# A nanobody against ribosomal protein bL21

How does a protein grip a surface where greasy side chains, long charged ones and backbone polar groups lie side by side? That was the problem posed by this site, mostly β-strand, on the bacterial large ribosomal subunit protein bL21.

The target sequence: MAYAVFKTGGKQYRVQAGDTIDVEKLSADVDSEVSFDEVLLVNDGSSTKVGAPVVDGATVKAKVVDQFRGKKVIAFKFKRRQGYHKTKGSRRHMTKLEITSIG

The starting nanobody: QVQLVETGGGLVQAGGSLRLSCAASGSTSNIFLMGWFRQAPGKEREFVATILWSSGSTYYADSVKGRFTISRDNGKNMVYLQMHSLKPEDTAIYYCAALALKSGSQEVDSIYWGQGTQVTVSS

Predicted starting complex, target first:
């Protein structure tokens, strides 16, 4: 019922406590807690606060579950001089979070 | 893609009333919040009101509380802004906005905006 929208890594996420999301890499150890202050909207189950641009005093807290490389983002086709074609892409480093509290 | 179309703007005397409508079309199944913003000449766009799509919960800027009411039509993708006790400072272009999730994701898509509808309140 309660949820928040927060910003990290240039993207915005709608989350509830207990959710798991994948975000752009954060410099934090697995099992550590992180906090996000760029909270754009909070619904507490009965009312909604909307930020201008952020909701003052609101935070989203999460536990780091994993540090991993995400799915390949293939932007270009490469050709090698040895007469074969090899698909290359880049993978974004990602952090898996479990949302522990909002508000 | 979500398309938003506002209607209902116009000229009204101070103390008067107007009702704005916003129709959402396109890929609307992932919309979770809709609302109204406004922009007066030479000013930044400012928040007016929002409504949560699932619960109908509302939130208002202090400047419009008690005068404006946001609502939605169940079964249609329509959002309304009922404006009472209008003041000259309410004169602005009013924009409908929608927030939606990307398909299959908790990531918020970009904010969708309508083209705006002019509200002019004469003294």
């Amino acid at each position: 019922m309660a949820y928040a929208v927060f910003k990290t890594g240039g993207k915005q996420y709608r989350v509830q406590a207990g959710d798991t999301i994948d975000v752009e890499k954060l410099s934090a150890d697995v099992d550590s807690e992180v906090s996000f202050d760029e909270v754009l909207l909070v619904n507490d189950g009965s009312s909604t606060k909307v930020g201008a641009p952020v909701v003052d005093g609101a935070t989203v807290k999460a536990k780091v579950v994993d540090q991993f490389r995400g799915k390949k983002v293939i932007a270009f086709k490469f050709k090698r001089r040895q007469g074969y074609h090899k698909t290359k892409g880049s993978r974004r480093h990602m952090t898996k979070l479990e949302i522990t509290s909002i508000g | 893609q979500v398309q938003l179309v506002e209607t209902g703007g116009g000229l009204v005397q101070a103390g008067g009333s107007l009702r704005l409508s916003c129709a959402a079309s396109g890929s609307t199944s992932n919309i979770f919040l809709m609302g109204w913003f406004r922009q007066a000449p030479g000013k930044e766009r400012e928040f007016v009101a929002t409504i949560l799509w699932s619960s109908g919960s509302t939130y208002y800027a202090d400047s419009v509380k008690g005068r404006f009411t946001i609502s939605r039509d169940n079964g249609k993708n329509m959002v309304y802004l009922q404006m009472h006790s209008l003041k000259p400072e309410d004169t602005a272009i009013y924009y409908c906005a929608a927030l939606a999730l990307k398909s299959g994701s908790q990531e918020v898509d970009s904010i969708y905006w309508g083209q705006g509808t002019q509200v002019t309140v004469s003294s």

All the structures and binding effects here came from computation rather than measurement. Numbering runs sequentially along each chain, not by an antibody scheme. Every substitution was in the binder, and each mutant was compared with the parent sequence, the best design up to then.

## Phe32 to Leu, Leu52 to Phe, Gln106 to Ser

Following these three substitutions, predicted affinity turned out far lower, and no reliable complex emerged. Phe32 had covered the target's Tyr3, Val5 and Arg14, and Leu52 its Tyr3 and Asn43. Gln106 had paired backbones with the target's Arg14, hydrogen-bonded to Asp19 and touched Ile21. Serine may have been too short for that job, though any of the changes could have been responsible.

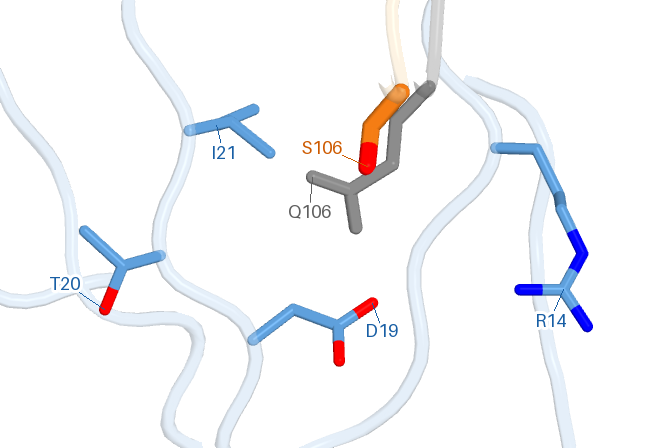
Gln106 to Ser near the target's Arg14, Asp19 and Ile21, with the old side chain gray, the new one orange and target residues blue. Dashes in these pictures mark polar contacts in a single prediction; the text goes by what most predictions agree on, which may be fewer bonds.

## Leu33 to Trp, Thr50 to Ile, Ser57 to His

This trio left the binder's modelled hold much looser than the parent's, with no dependable pose. Leu33 had rested on the target's Leu41 and Thr50 on its Val50, while Ser57 grazed its Ser46 and Thr48. Every replacement was larger, so crowding was a plausible cause.

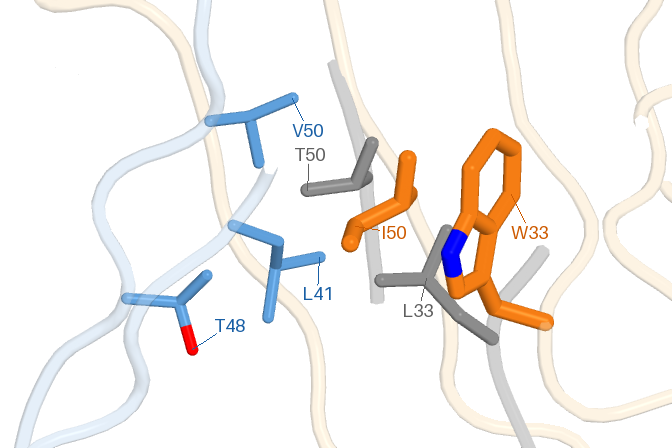
Thr50 to Ile and Leu33 to Trp beside the target's Leu41, Thr48 and Val50.

## Tyr59 to Ser, Leu101 to Ile, Glu107 to Lys

After these substitutions, the binder was expected to bind more loosely, and its placement was uncertain. Tyr59 had lain across the target's Thr48, Lys49 and Val50, Leu101 against its Arg14, and Glu107 against its Lys11 and Tyr13. Reversing a charge beside a target lysine may have brought repulsion.

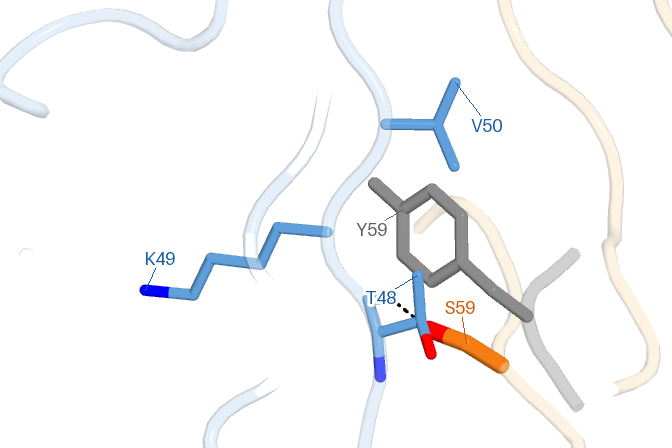
Tyr59 to Ser beside the target's Thr48, Lys49 and Val50.

## Ser57 to Val, Tyr59 to Trp

Computed affinity following this pair came out lower, again without a trustworthy pose. Valine removed a hydroxyl near the target's Ser46 and Thr48, and tryptophan enlarged the ring lying over its Thr48 to Val50. Either might have fitted poorly along this polar loop and adjoining strand.

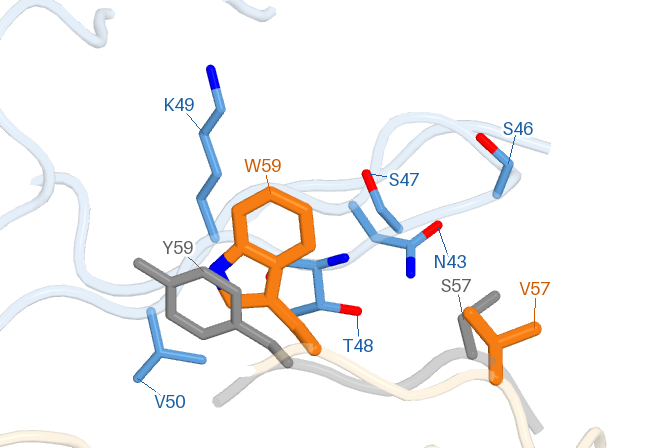
Tyr59 to Trp and Ser57 to Val near the target's Asn43 and Ser46 through Val50.

## Leu52 to Arg, Leu101 to Val, Glu107 to Tyr

These changes left the predicted grip far looser, and the binder found no settled position. Arginine put a long cation where leucine had met the target's Tyr3 and Asn43. Valine shortened the side chain facing the target's Arg14, and tyrosine removed an acid near its Lys11. Their effects could not be separated.

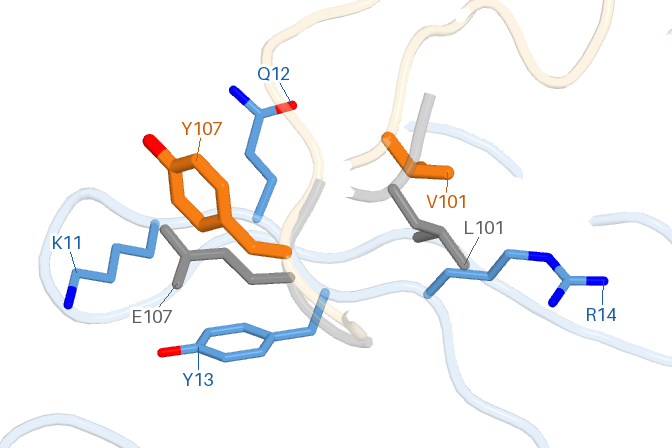
Glu107 to Tyr and Leu101 to Val beside the target's Lys11 through Arg14.

## Thr50 to Asn, Val108 to Ile

After these two substitutions, the binder was predicted to bind more tightly. Asn50 traded threonine's packing on the target's Val50 for a hydrogen bond to the backbone of its Thr48. Ile108 kept valine's backbone pairing with the target's Gln12 and its packing on Gln12 and Tyr13, but with an extra carbon also reached Val5. The binder's Leu33 now touched the target's Thr48.

An amide suits an available backbone group, and a longer aliphatic chain suits a hydrophobic neighbor, so either could have helped. This mutant became the parent sequence.

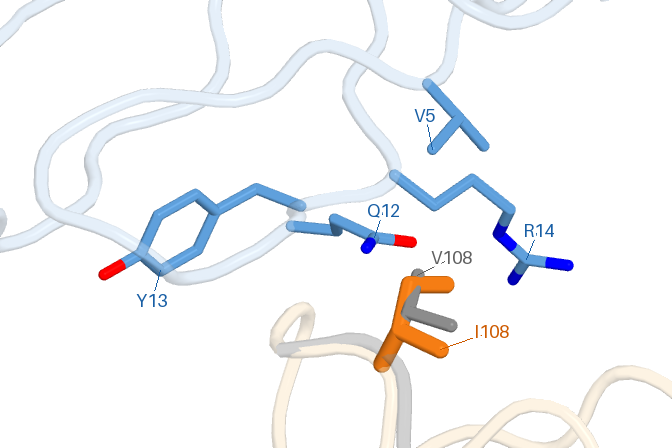
Val108 to Ile among the target's Val5, Gln12, Tyr13 and Arg14.

## Leu33 to Ile, Tyr59 to Phe, Glu107 to Asp

Predicted affinity following these substitutions turned out far lower, with no credible complex. They moved a branch point beside the target's Thr48, removed a hydroxyl from the ring over its Ser47 to Lys49, and shortened the acid against its Tyr13. All were chemically conservative, and the old contacts did not explain so large a loss.

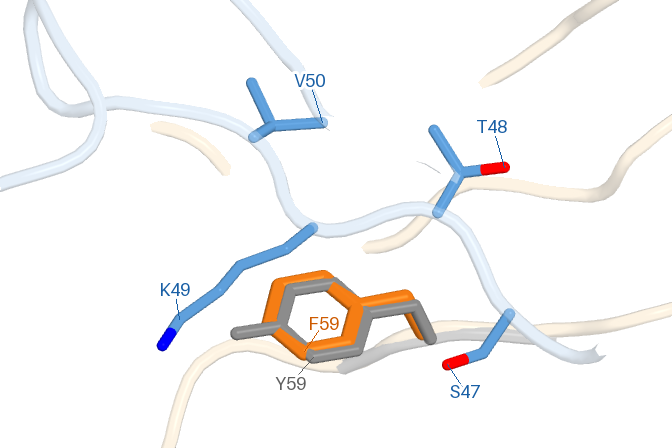
Tyr59 to Phe, laid onto the parent's pose, beside the target's Ser47 through Val50.

## Gln106 to Asn, Ile111 to Val

This pair left the modelled hold about as it was. Asn106 retained glutamine's contacts with the target's Arg14, Asp19 and Ile21 and added a hydrogen bond to the Arg14 backbone. Position 111 only brushed the target's Gln12, before and after. Elsewhere, the binder's Ser57 lost a hydrogen bond to the backbone of the target's Ser46, perhaps offsetting any gain. The parent stayed.

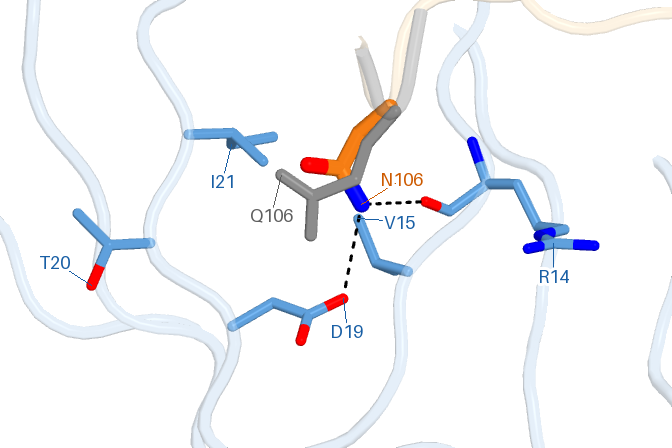
Gln106 to Asn near the target's Arg14, Asp19 and Ile21.

## Leu33 to Met, Leu52 to Ser, Tyr59 to Gly

After these changes, the binder was expected to bind more tightly. Met33 kept leucine's contact with the target's Thr48 and also reached Leu41. Ser52 largely withdrew from the target's Tyr3, and Gly59 gave up nearly all of tyrosine's packing on Ser47 to Lys49.

The binder's Phe32 gained contact with the target's Val5. Its Asn50 and Ser57 lost their bonds to the target backbone, with Ser57 bonding to the target's Asn43 instead. Removing bulk may have let the binder settle differently. All three substitutions were carried forward.

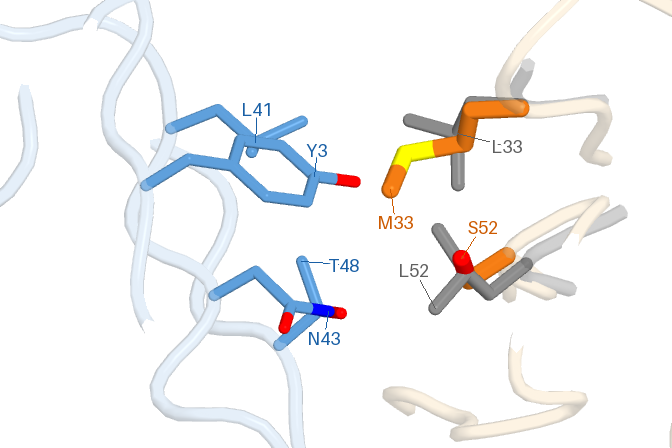
Leu33 to Met and Leu52 to Ser near the target's Tyr3, Leu41, Asn43 and Thr48.

## Leu99 to Arg, Glu107 to Arg, Ile108 to Val

Computed affinity following this trio was far lower, and the pose was unresolved. Leu99 had skimmed the target's Leu41, Glu107 had lain against its Lys11 and Tyr13, and Ile108 had reached its Val5. Arginines beside a leucine and a lysine were plausibly poor matches.

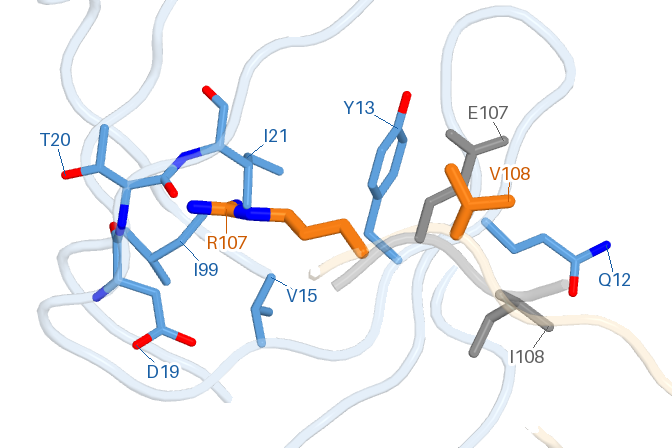
Ile108 to Val and Glu107 to Arg, laid onto the parent's pose, near the target's Gln12, Tyr13 and Ile21.

## Ser52 to Arg, Leu101 to Met

These substitutions left the predicted hold much looser, without a convincing complex. Ser52 had sat lightly by the target's Tyr3 and Asn43, and Leu101 against its Arg14. Like the earlier phenylalanine and arginine, this result hinted at limited room at position 52, though Met101 could also have contributed.

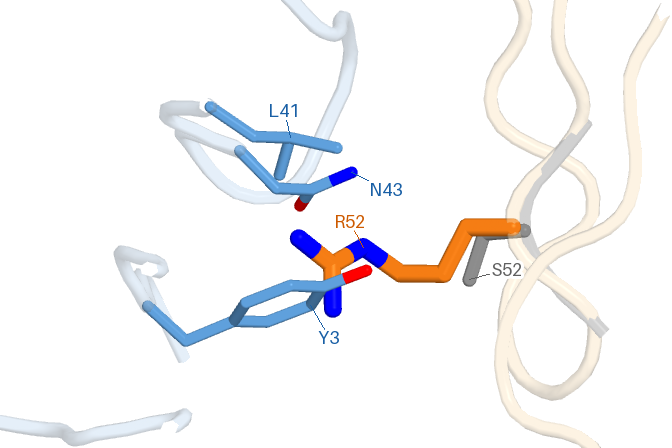
Ser52 to Arg, laid onto the parent's pose, near the target's Tyr3, Leu41 and Asn43.

## Leu99 to Pro, Ile108 to Val

After this pair, the binder was predicted to bind far more loosely. Val108 kept the contacts with the target's Gln12 and Tyr13 but no longer reached Val5. Pro99 lost leucine's faint touch on the target's Leu41, and the binder's Met33 left the target's Thr48. Proline restricts the backbone and lacks an amide hydrogen, so it may also have distorted the base of CDR3.

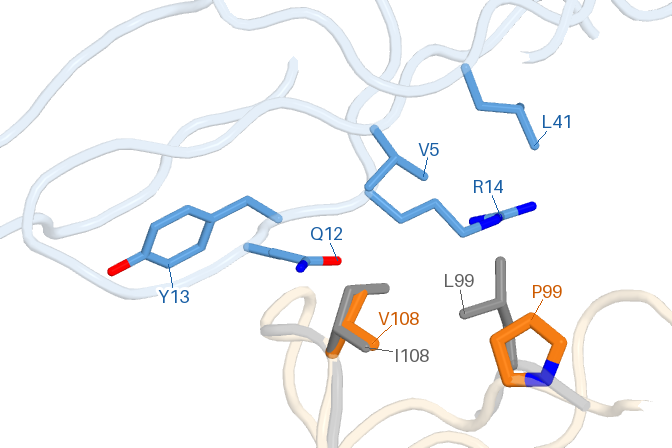
Ile108 to Val and Leu99 to Pro near the target's Val5, Gln12, Tyr13 and Leu41.

## Gly59 to Tyr, Gln106 to Asn

Predicted affinity following these substitutions turned out lower. Tyr59 restored packing on the target's Thr48 and Lys49. Asn106 again added a bond to the target's Arg14 backbone, and kept the bond to Asp19 while losing glutamine's packing against it. The contacts gave no clear reason for the decline.

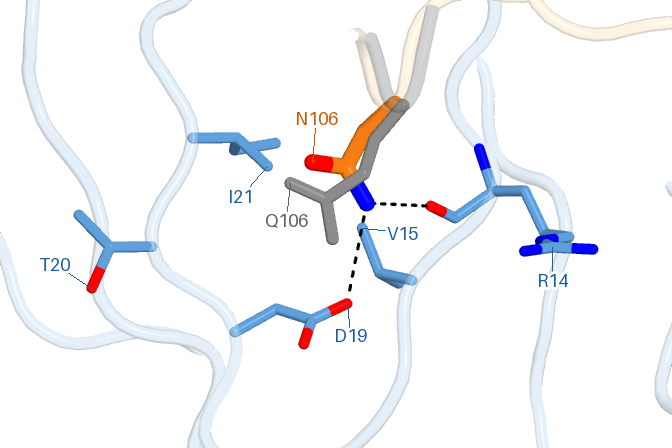
Gln106 to Asn beside the target's Arg14, Asp19 and Ile21.

## Ser57 to Ile, Ile108 to Gly

This pair left the modelled grip far looser, with no reliable placement. Isoleucine could not supply serine's side-chain hydrogen bond to the target's Asn43. Glycine removed the side chain that had covered the target's Val5, Gln12 and Tyr13, and its flexibility may have weakened the backbone pairing there.

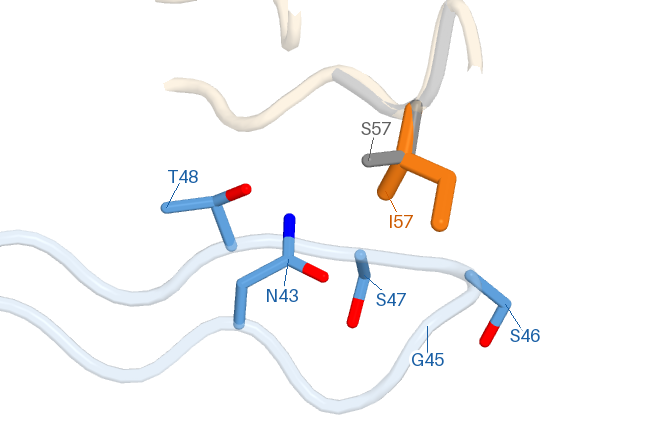
Ser57 to Ile, laid onto the parent's pose, near the target's Asn43 and Gly45 through Thr48.

## Phe32 to Trp, Ser57 to Leu

After these changes, the binder was expected to bind much more loosely. Trp32 met the same target residues as phenylalanine: Tyr3, Val5 and Arg14. Leu57 lay on the target's Gly45, giving up serine's bond to Asn43 and contact with Ser46, and the binder's Met33 lost the target's Thr48. The missing hydroxyl was one likely cost, although the larger ring may have mattered too.

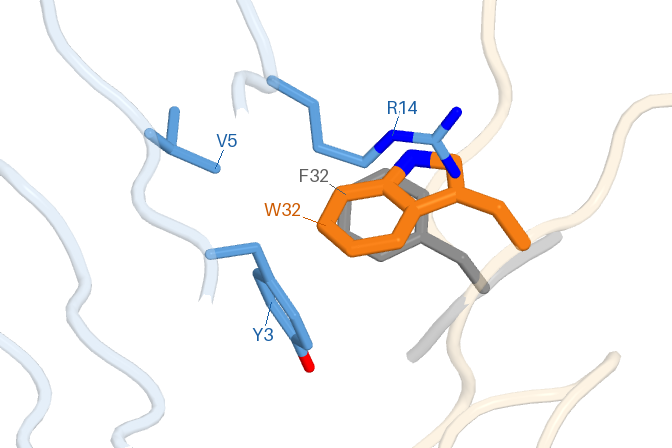
Phe32 to Trp against the target's Tyr3, Val5 and Arg14.

## Met33 to Leu, Gly59 to Tyr

Computed affinity following these two reversions turned out higher, and both were kept. Leu33 retained contact with the target's Thr48 but not Leu41, while Tyr59 spread over its Ser47, Thr48 and Lys49. The binder's Asn50 went from packing on the target's Thr48 to bonding with its backbone again, and Ser57 released the target's Asn43.

This mutant differed from the parent established by Asn50 and Ile108 only in Leu52 to Ser, which isolated that substitution as a predicted improvement. Perhaps the smaller residue eased crowding near the target's Tyr3.

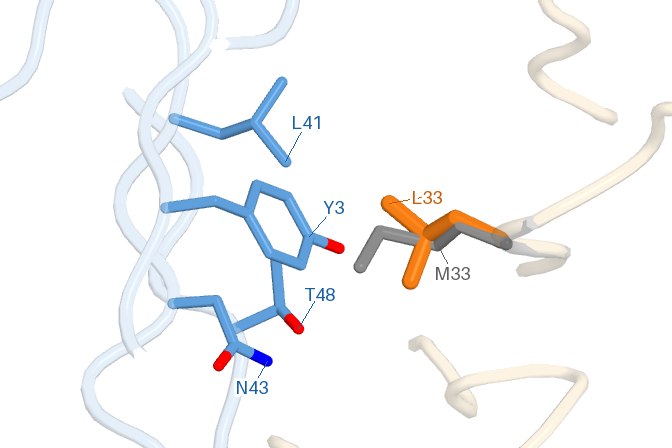
Met33 to Leu near the target's Tyr3, Leu41, Asn43 and Thr48.

## What this target wanted

That last mutant was the best overall, with a confidently modelled interface and far better predicted binding than the start. It carried Thr50 to Asn, Leu52 to Ser and Val108 to Ile.

Its sequence: QVQLVETGGGLVQAGGSLRLSCAASGSTSNIFLMGWFRQAPGKEREFVANISWSSGSTYYADSVKGRFTISRDNGKNMVYLQMHSLKPEDTAIYYCAALALKSGSQEIDSIYWGQGTQVTVSS

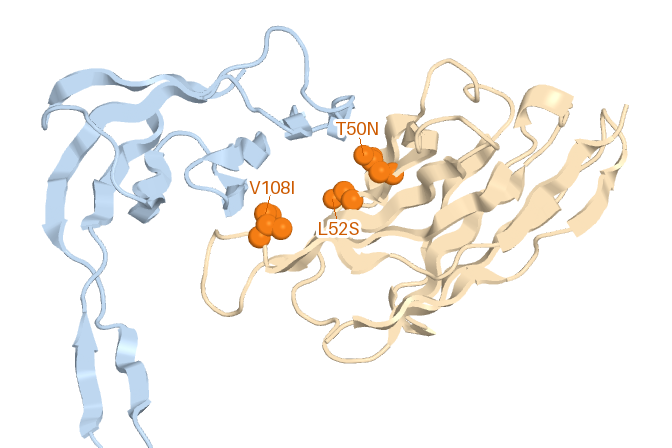
The final complex, with the target pale blue, the binder pale orange and side chains differing from the start as orange spheres.

The predictions favored a CDR3 that paired backbones with the target's Gln12 and Arg14. There, the binder's Ile108 supplied aliphatic bulk reaching the target's Val5, Gln106 an amide for its Asp19, and Glu107 an acid beside its Lys11 and Tyr13. The binder's Leu101 and aromatic Phe32 packed on the target's Arg14, with Phe32 also on Tyr3.

Along the target's Ser46 to Val50, they favored polar Asn50 and Ser57 for backbone hydrogen bonds, with Leu33, Phe47 and Tyr59 providing packing, and a small serine nearby at binder position 52.

The choices to avoid, as predicted, were bulk at binder positions 52 and 57, arginine or proline at 99, replacing Leu101 or Glu107, and shrinking Ile108. Those warnings remained tentative, since each came from mutants carrying more than one substitution.